# Designing a minibinder for a DUF4129 domain-containing protein

The target is a DUF4129 domain-containing protein from Micrococcales.

Target sequence: MPAPLPEAVADELTRLVRRWQALPLDQALSFSAPVRALAQQYAAARHPGIPLPDLGPAVLPDQLTVVLYDALAAGDVTPAAAHADLVGLRRTLSARPNAGSRPVE

Starting binder sequence: SLKEKFRELVEELKERGEEGMDEVEEGLEEVVDSGGTPFDKLERISEVLEPMSESVTAEVLSLYVRTLQEEPERN

A model of the two together, with the target as the first chain:
Amino acid sequence: MPAPLPEAVADELTRLVRRWQALPLDQALSFSAPVRALAQQYAAARHPGIPLPDLGPAVLPDQLTVVLYDALAAGDVTPAAAHADLVGLRRTLSARPNAGSRPVE
Amino acid sequence: SLKEKFRELVEELKERGEEGMDEVEEGLEEVVDSGGTPFDKLERISEVLEPMSESVTAEVLSLYVRTLQEEPERN
């Protein structure tokens, strides 16, 4: 019963992956905690008590994709909620302590 | 198939001089043959890849995720 990711969710994952791949390693390490936290949240719905494997920052977006796929397929999160979660995560990646915030459009 | 794609990737990594690829290939094939959800398999793949570099790990997981989205679990 496999189903593709909803288009809006898939688009945000693609944006997240592209943003993540463009980050210097030290910045990717700095933002790993929020990405891991979201991925762990999705994983915990189906696999309570089982920690997301720590494979380094380069693969965190792929790990997020896997657990989100499982959560959506199981009905543990709605596509709208998942989209909002990913938008929020992307905005966290855009925040810079020394650069100030850009205006929200 | 996912098993064939992993075998092809392992061969490419061997040609690049990556070590430990025979063990990785065997572990990945075992994961493919196992049951479980995509997350269960992710966990097992991570165990197989624990001694590998981030580069090898990224290539394997990218292939897994891409294959999952194109050919969802069929076994």

All structures and binding outcomes here are predicted, not measured.

## L68V

Q: Would you expect L68V to destabilise the binder–target complex?

A: Yes, it is predicted to. The binder's Leu68, in helix 4, rests against target Tyr69, which the shorter valine may struggle to reach. The candidate has no reliably modelled pose, so the starting sequence remains the working design.

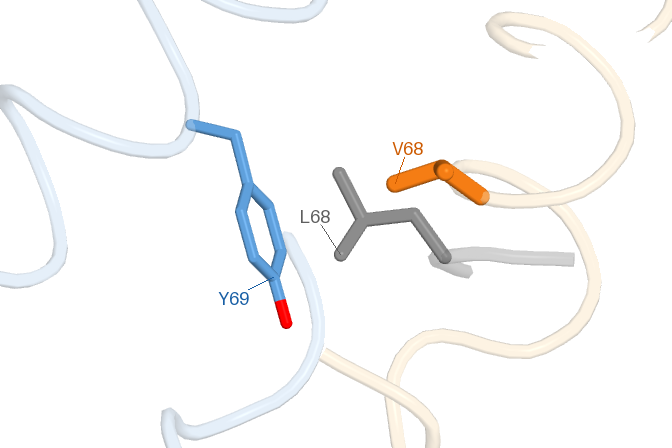
L68V near target Tyr69, with the old side chain gray, the new one orange and the target blue. Here and below, any dashes link polar atoms that lie close in one sampled model; the description keeps to bonds found in a majority of the models.

## L61I and P72A

Q: What is the net effect of L61I with P72A?

A: A large predicted gain in binding. Binder Ile61 keeps leucine's contact with target Val59, while Ala72 retains target Pro2 and adds Tyr69. Among other shifts, binder Arg66 forms a salt bridge with target Asp62. Removing a proline may steady helix 4, but neither substitution can be credited alone. Both carry forward.

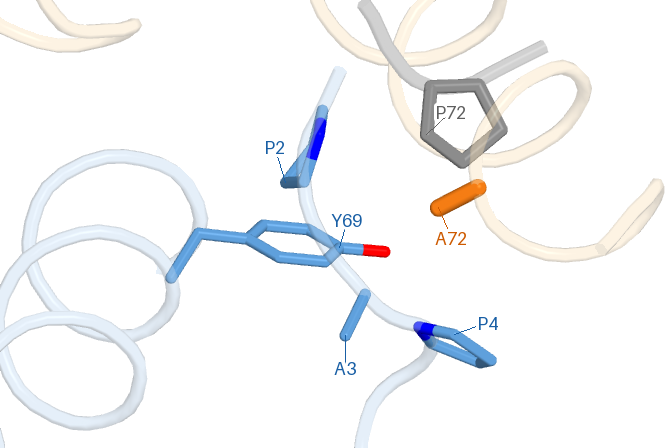
P72A beside target Pro2 and Tyr69, with the old binder laid onto the new pose.

## T37S

Q: How would T37S change the interaction?

A: It is predicted to change little. In this binder loop, serine preserves threonine's hydrogen bond to target Asp70, suggesting that the missing methyl group is dispensable. The working design keeps Thr37.

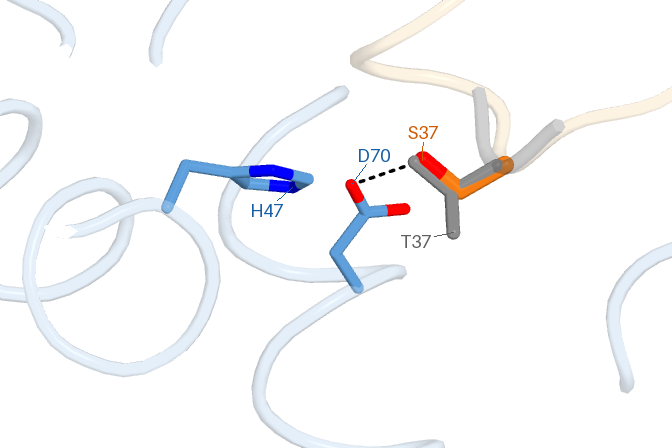
T37S with target His47 and Asp70.

## P38R and E71V

Q: Is P38R with E71V deleterious to binding?

A: Yes, severely so in the prediction. Binder Arg38 reaches target Pro2 and Tyr69 and pairs with Asp70, while Val71 loses glutamate's faint contact with target Met1. Binder Thr37 and Arg66 lose their polar links to the target. A new salt bridge evidently guarantees nothing, though the blame cannot be divided between the substitutions. Neither is kept.

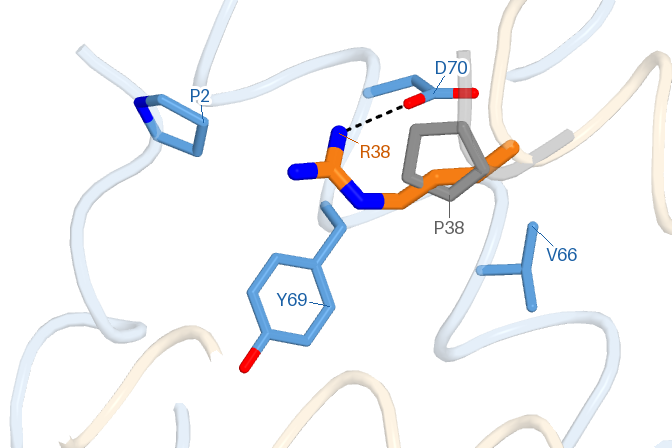
P38R with target Pro2, Val66, Tyr69 and Asp70.

## L42V and R66Q

Q: Does L42V with R66Q compromise binding?

A: No, predicted binding is intact. Binder Val42 holds target Val66 but lets go of Gln63, and neutral Gln66 gives up the salt bridge to target Asp62. Those contacts seem expendable, or new packing elsewhere compensates. The working design is unchanged.

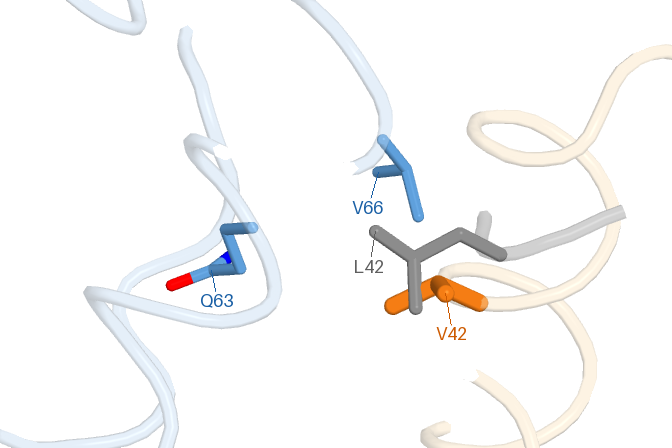
L42V with target Gln63 and Val66.

## L42I

Q: Is L42I affinity-enhancing, affinity-reducing or affinity-neutral?

A: Affinity-neutral, as modelled. Isoleucine matches leucine in size and likewise meets target Gln63 and Val66. The polar links from binder Thr37 and Arg66 vanish here too, so their loss alone probably does not explain the result for P38R with E71V. Leu42 stays.

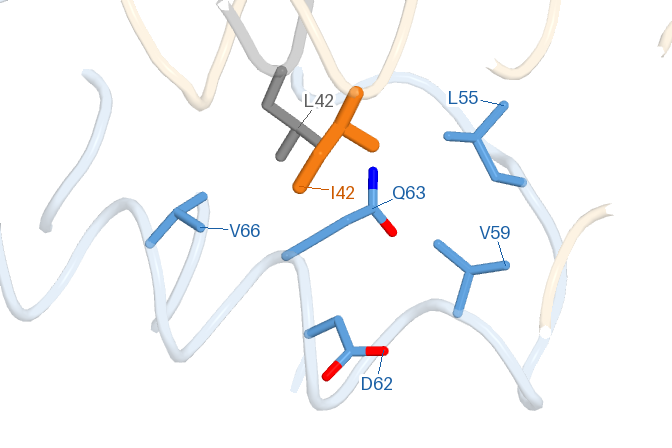
L42I with target residues including Gln63 and Val66.

## F39Y

Q: Would you expect F39Y to destabilise the complex?

A: No, the complex is predicted to be more stable. Binder Phe39 nestles among target Ala43, His47, Leu52 and Val67, with a backbone hydrogen bond to Asp70. Tyrosine preserves all of this and adds target Val66, suggesting a fuller fit for the ring. Tyr39 joins the working design.

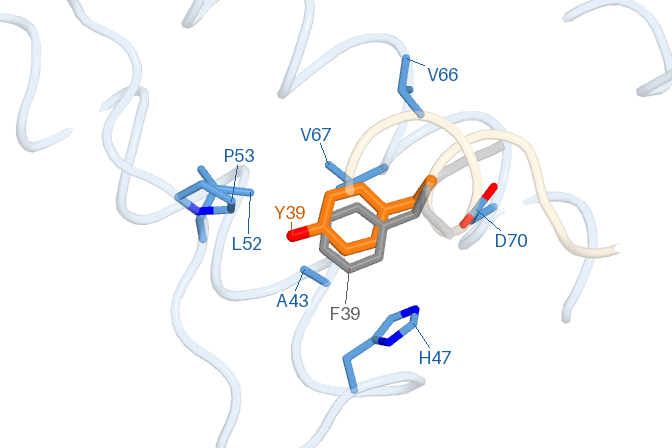
F39Y among target Ala43, His47, Leu52, Val66, Val67 and Asp70.

## N75W

Q: What is the net effect of N75W on binding?

A: A predicted loss. Asn75, at the binder's tip, only grazes target Met1 and Pro4, and tryptophan finds no lasting partner. Packing shifts elsewhere, but the contacts offer no clear explanation. Asn75 stays.

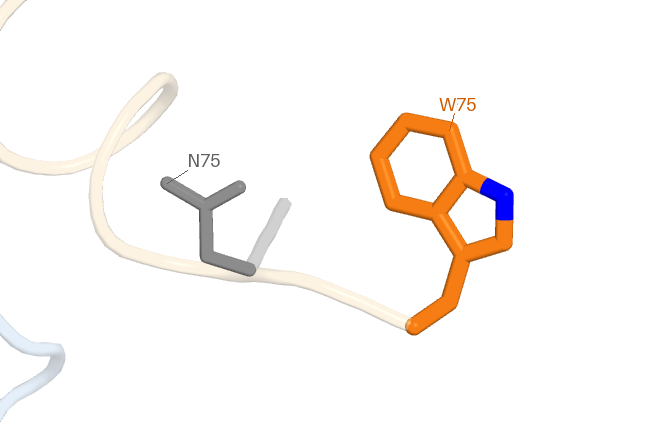
N75W, with the old binder laid onto the new pose and no target residue near enough to draw.

## I61K

Q: How would I61K change the interaction?

A: It is predicted to weaken it greatly. Binder Ile61 lies against target Val59, whereas the lysine candidate cannot be placed on the target with confidence. Burying a charge against this hydrophobic spot is probably costly. Ile61 is retained.

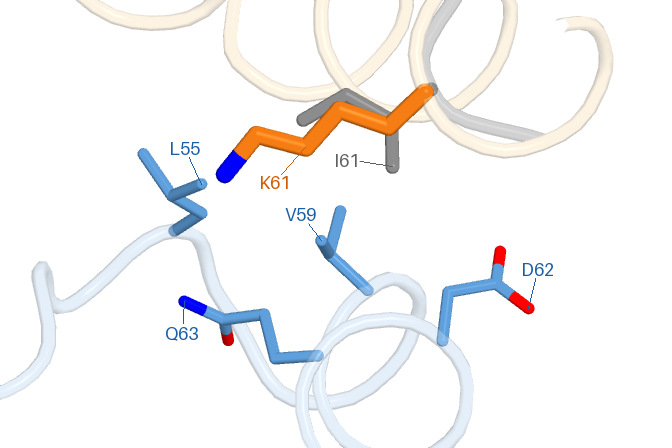
I61K laid onto the earlier design's pose, near target Leu55, Val59, Asp62 and Gln63.

## Q69P

Q: Is Q69P deleterious to binding?

A: Yes, predicted binding falls sharply. The binder's Gln69 leans on target Thr65 and Tyr69, while proline merely brushes that tyrosine. Proline also lacks the backbone hydrogen a helix relies on, so it may distort helix 4. Gln69 stays.

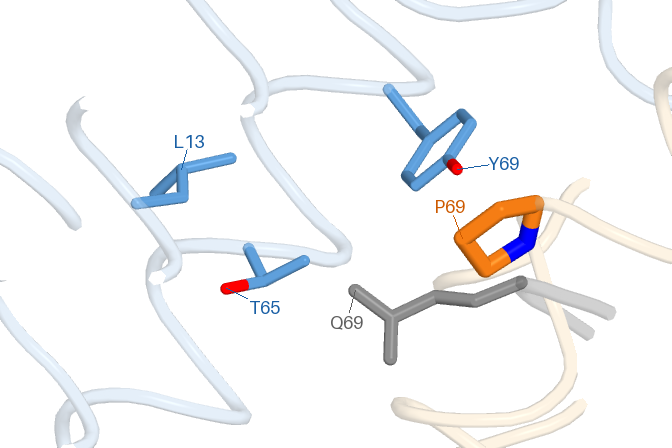
Q69P with target Leu13, Thr65 and Tyr69.

## P38I

Q: Does P38I compromise binding?

A: Yes, predicted binding is badly compromised. Binder Ile38 keeps target Pro2 and adds Val66, Tyr69 and a backbone hydrogen bond to Asp70, but binder Thr37, Tyr39 and Leu68 all lose contacts. Compact proline may suit the start of helix 3, where isoleucine or arginine could disturb the surrounding fit. Pro38 is kept.

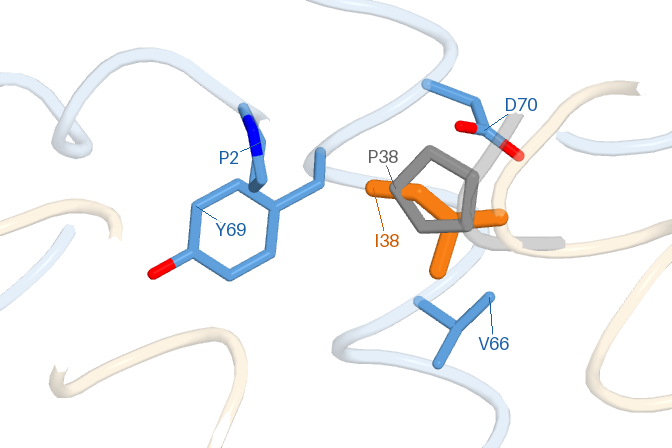
P38I with target Pro2, Val66, Tyr69 and Asp70.

## A72M

Q: How would you categorise the effect of A72M on affinity?

A: Strongly affinity-reducing, as computed. Binder Ala72 touches target Pro2 and Tyr69, but methionine keeps only the tyrosine. Binder Pro38 and Leu68 also lose target Pro2, suggesting that the longer side chain displaces the target's N-terminal loop. Ala72 stays.

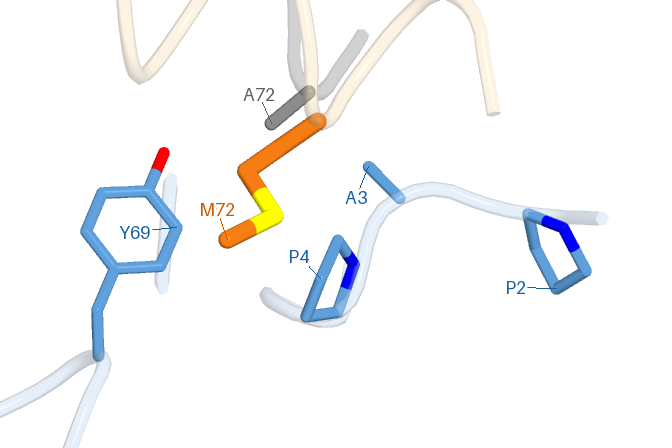
A72M with target Pro2, Ala3, Pro4 and Tyr69.

## E71F

Q: Would you expect E71F to destabilise the complex?

A: Yes, the modelled complex is less stable. Glutamate and phenylalanine both contact target Met1, so the contacts do not account for the difference. The working design keeps Glu71.

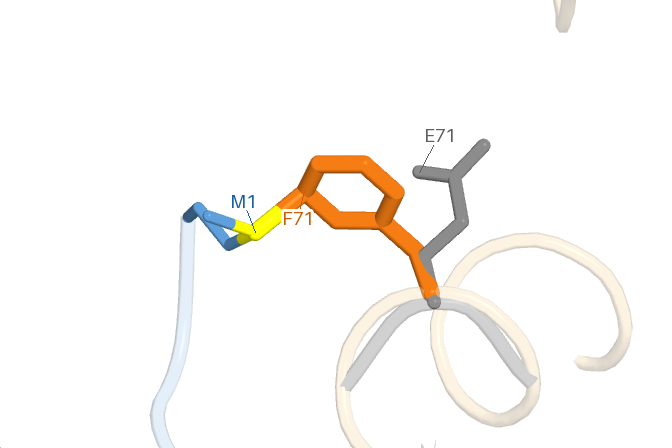
E71F with target Met1.

## I61F

Q: What is the net effect of introducing I61F?

A: A predicted loss in binding. The ring extends beyond target Val59 to Leu55 and Asp62, but binder Tyr39, Ser46 and Ala72 lose target Ala43, Leu55 and Pro2, respectively. Extra bulk here may unsettle the wider interface. Ile61 stays.

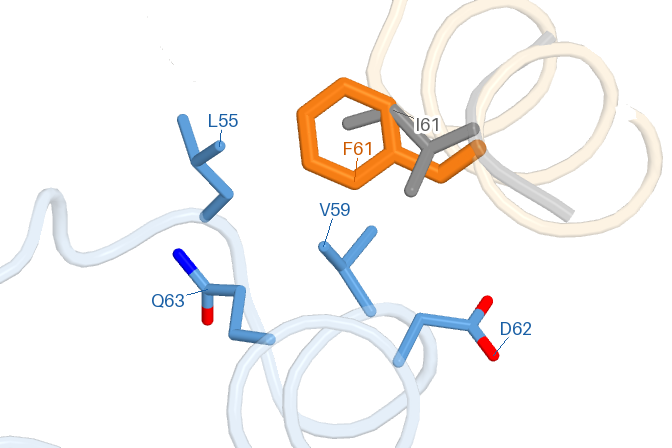
I61F with target Leu55, Val59, Asp62 and Gln63.

## E43Q

Q: How would E43Q change the interaction?

A: It is predicted to strengthen it. Binder Glu43 only skims target His47 and Ile50, whereas glutamine settles against target Pro53. A neutral amide is plausibly easier than a charged group to place beside this largely nonpolar loop. Gln43 carries forward.

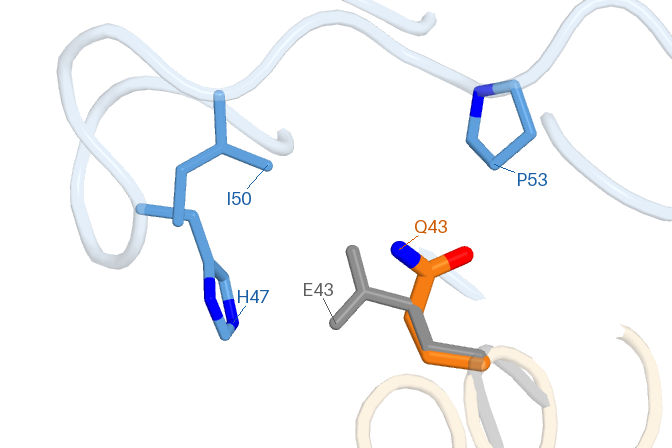
E43Q with target His47, Ile50 and Pro53.

## D40N and L68A

Q: Is D40N with L68A deleterious to binding?

A: Yes, the predicted loss is large. Binder position 40 makes only glancing contact either way, while Ala68 trades leucine's hold on target Pro2 and Tyr69 for Met1. Losing leucine's reach would fit the L68V result, although D40N may contribute. Neither substitution is kept.

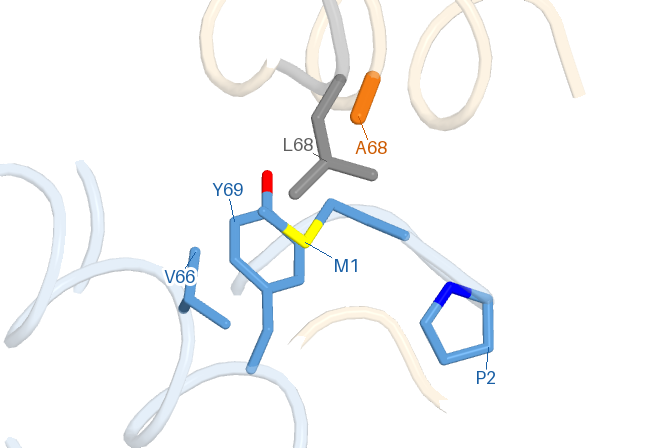
L68A with target Met1, Pro2, Val66 and Tyr69.

## The resulting design

The best candidate combines F39Y, E43Q, L61I and P72A. It is predicted to bind far better than the starting design, with a confidently modelled interface.

Its sequence: SLKEKFRELVEELKERGEEGMDEVEEGLEEVVDSGGTPYDKLQRISEVLEPMSESVTAEVISLYVRTLQEEAERN

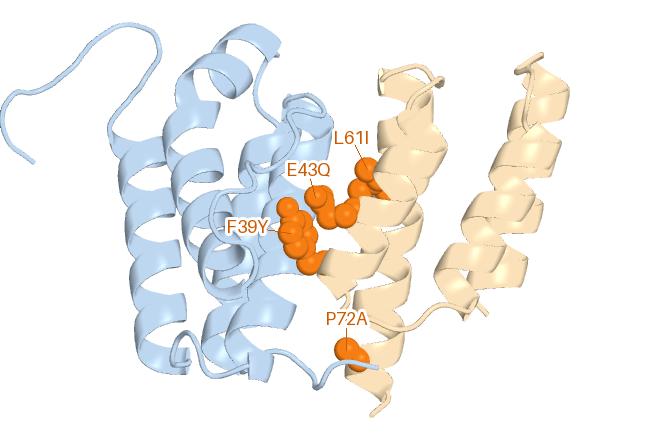
The whole complex, with the target pale blue, the binder pale orange and side chains that differ from the start as orange spheres.

## What this target wants

The predictions favor a largely hydrophobic face built from binder helices 3 and 4. On helix 3, they prefer proline at 38, tyrosine at 39 to fill the site around target His47 and Val67, and neutral glutamine at 43 beside target Pro53. Binder position 42 accepts several branched hydrophobic residues, and either threonine or serine at loop position 37 can hydrogen-bond to target Asp70.

On helix 4, they favor a medium-sized aliphatic residue at 61 against target Val59. Binder Leu68, Gln69 and the small Ala72 gather around target Tyr69, with Leu68 and Ala72 also holding target Pro2. The salt bridge from binder Arg66 appears optional.

The predictions disfavor lysine or phenylalanine at binder position 61, a shorter side chain at 68, proline at 69, extra bulk at 38 or 72, and the aromatic residues tried at 71 and 75. Added contacts at one position can come with weaker predicted binding, so the fit of the whole interface is the better guide.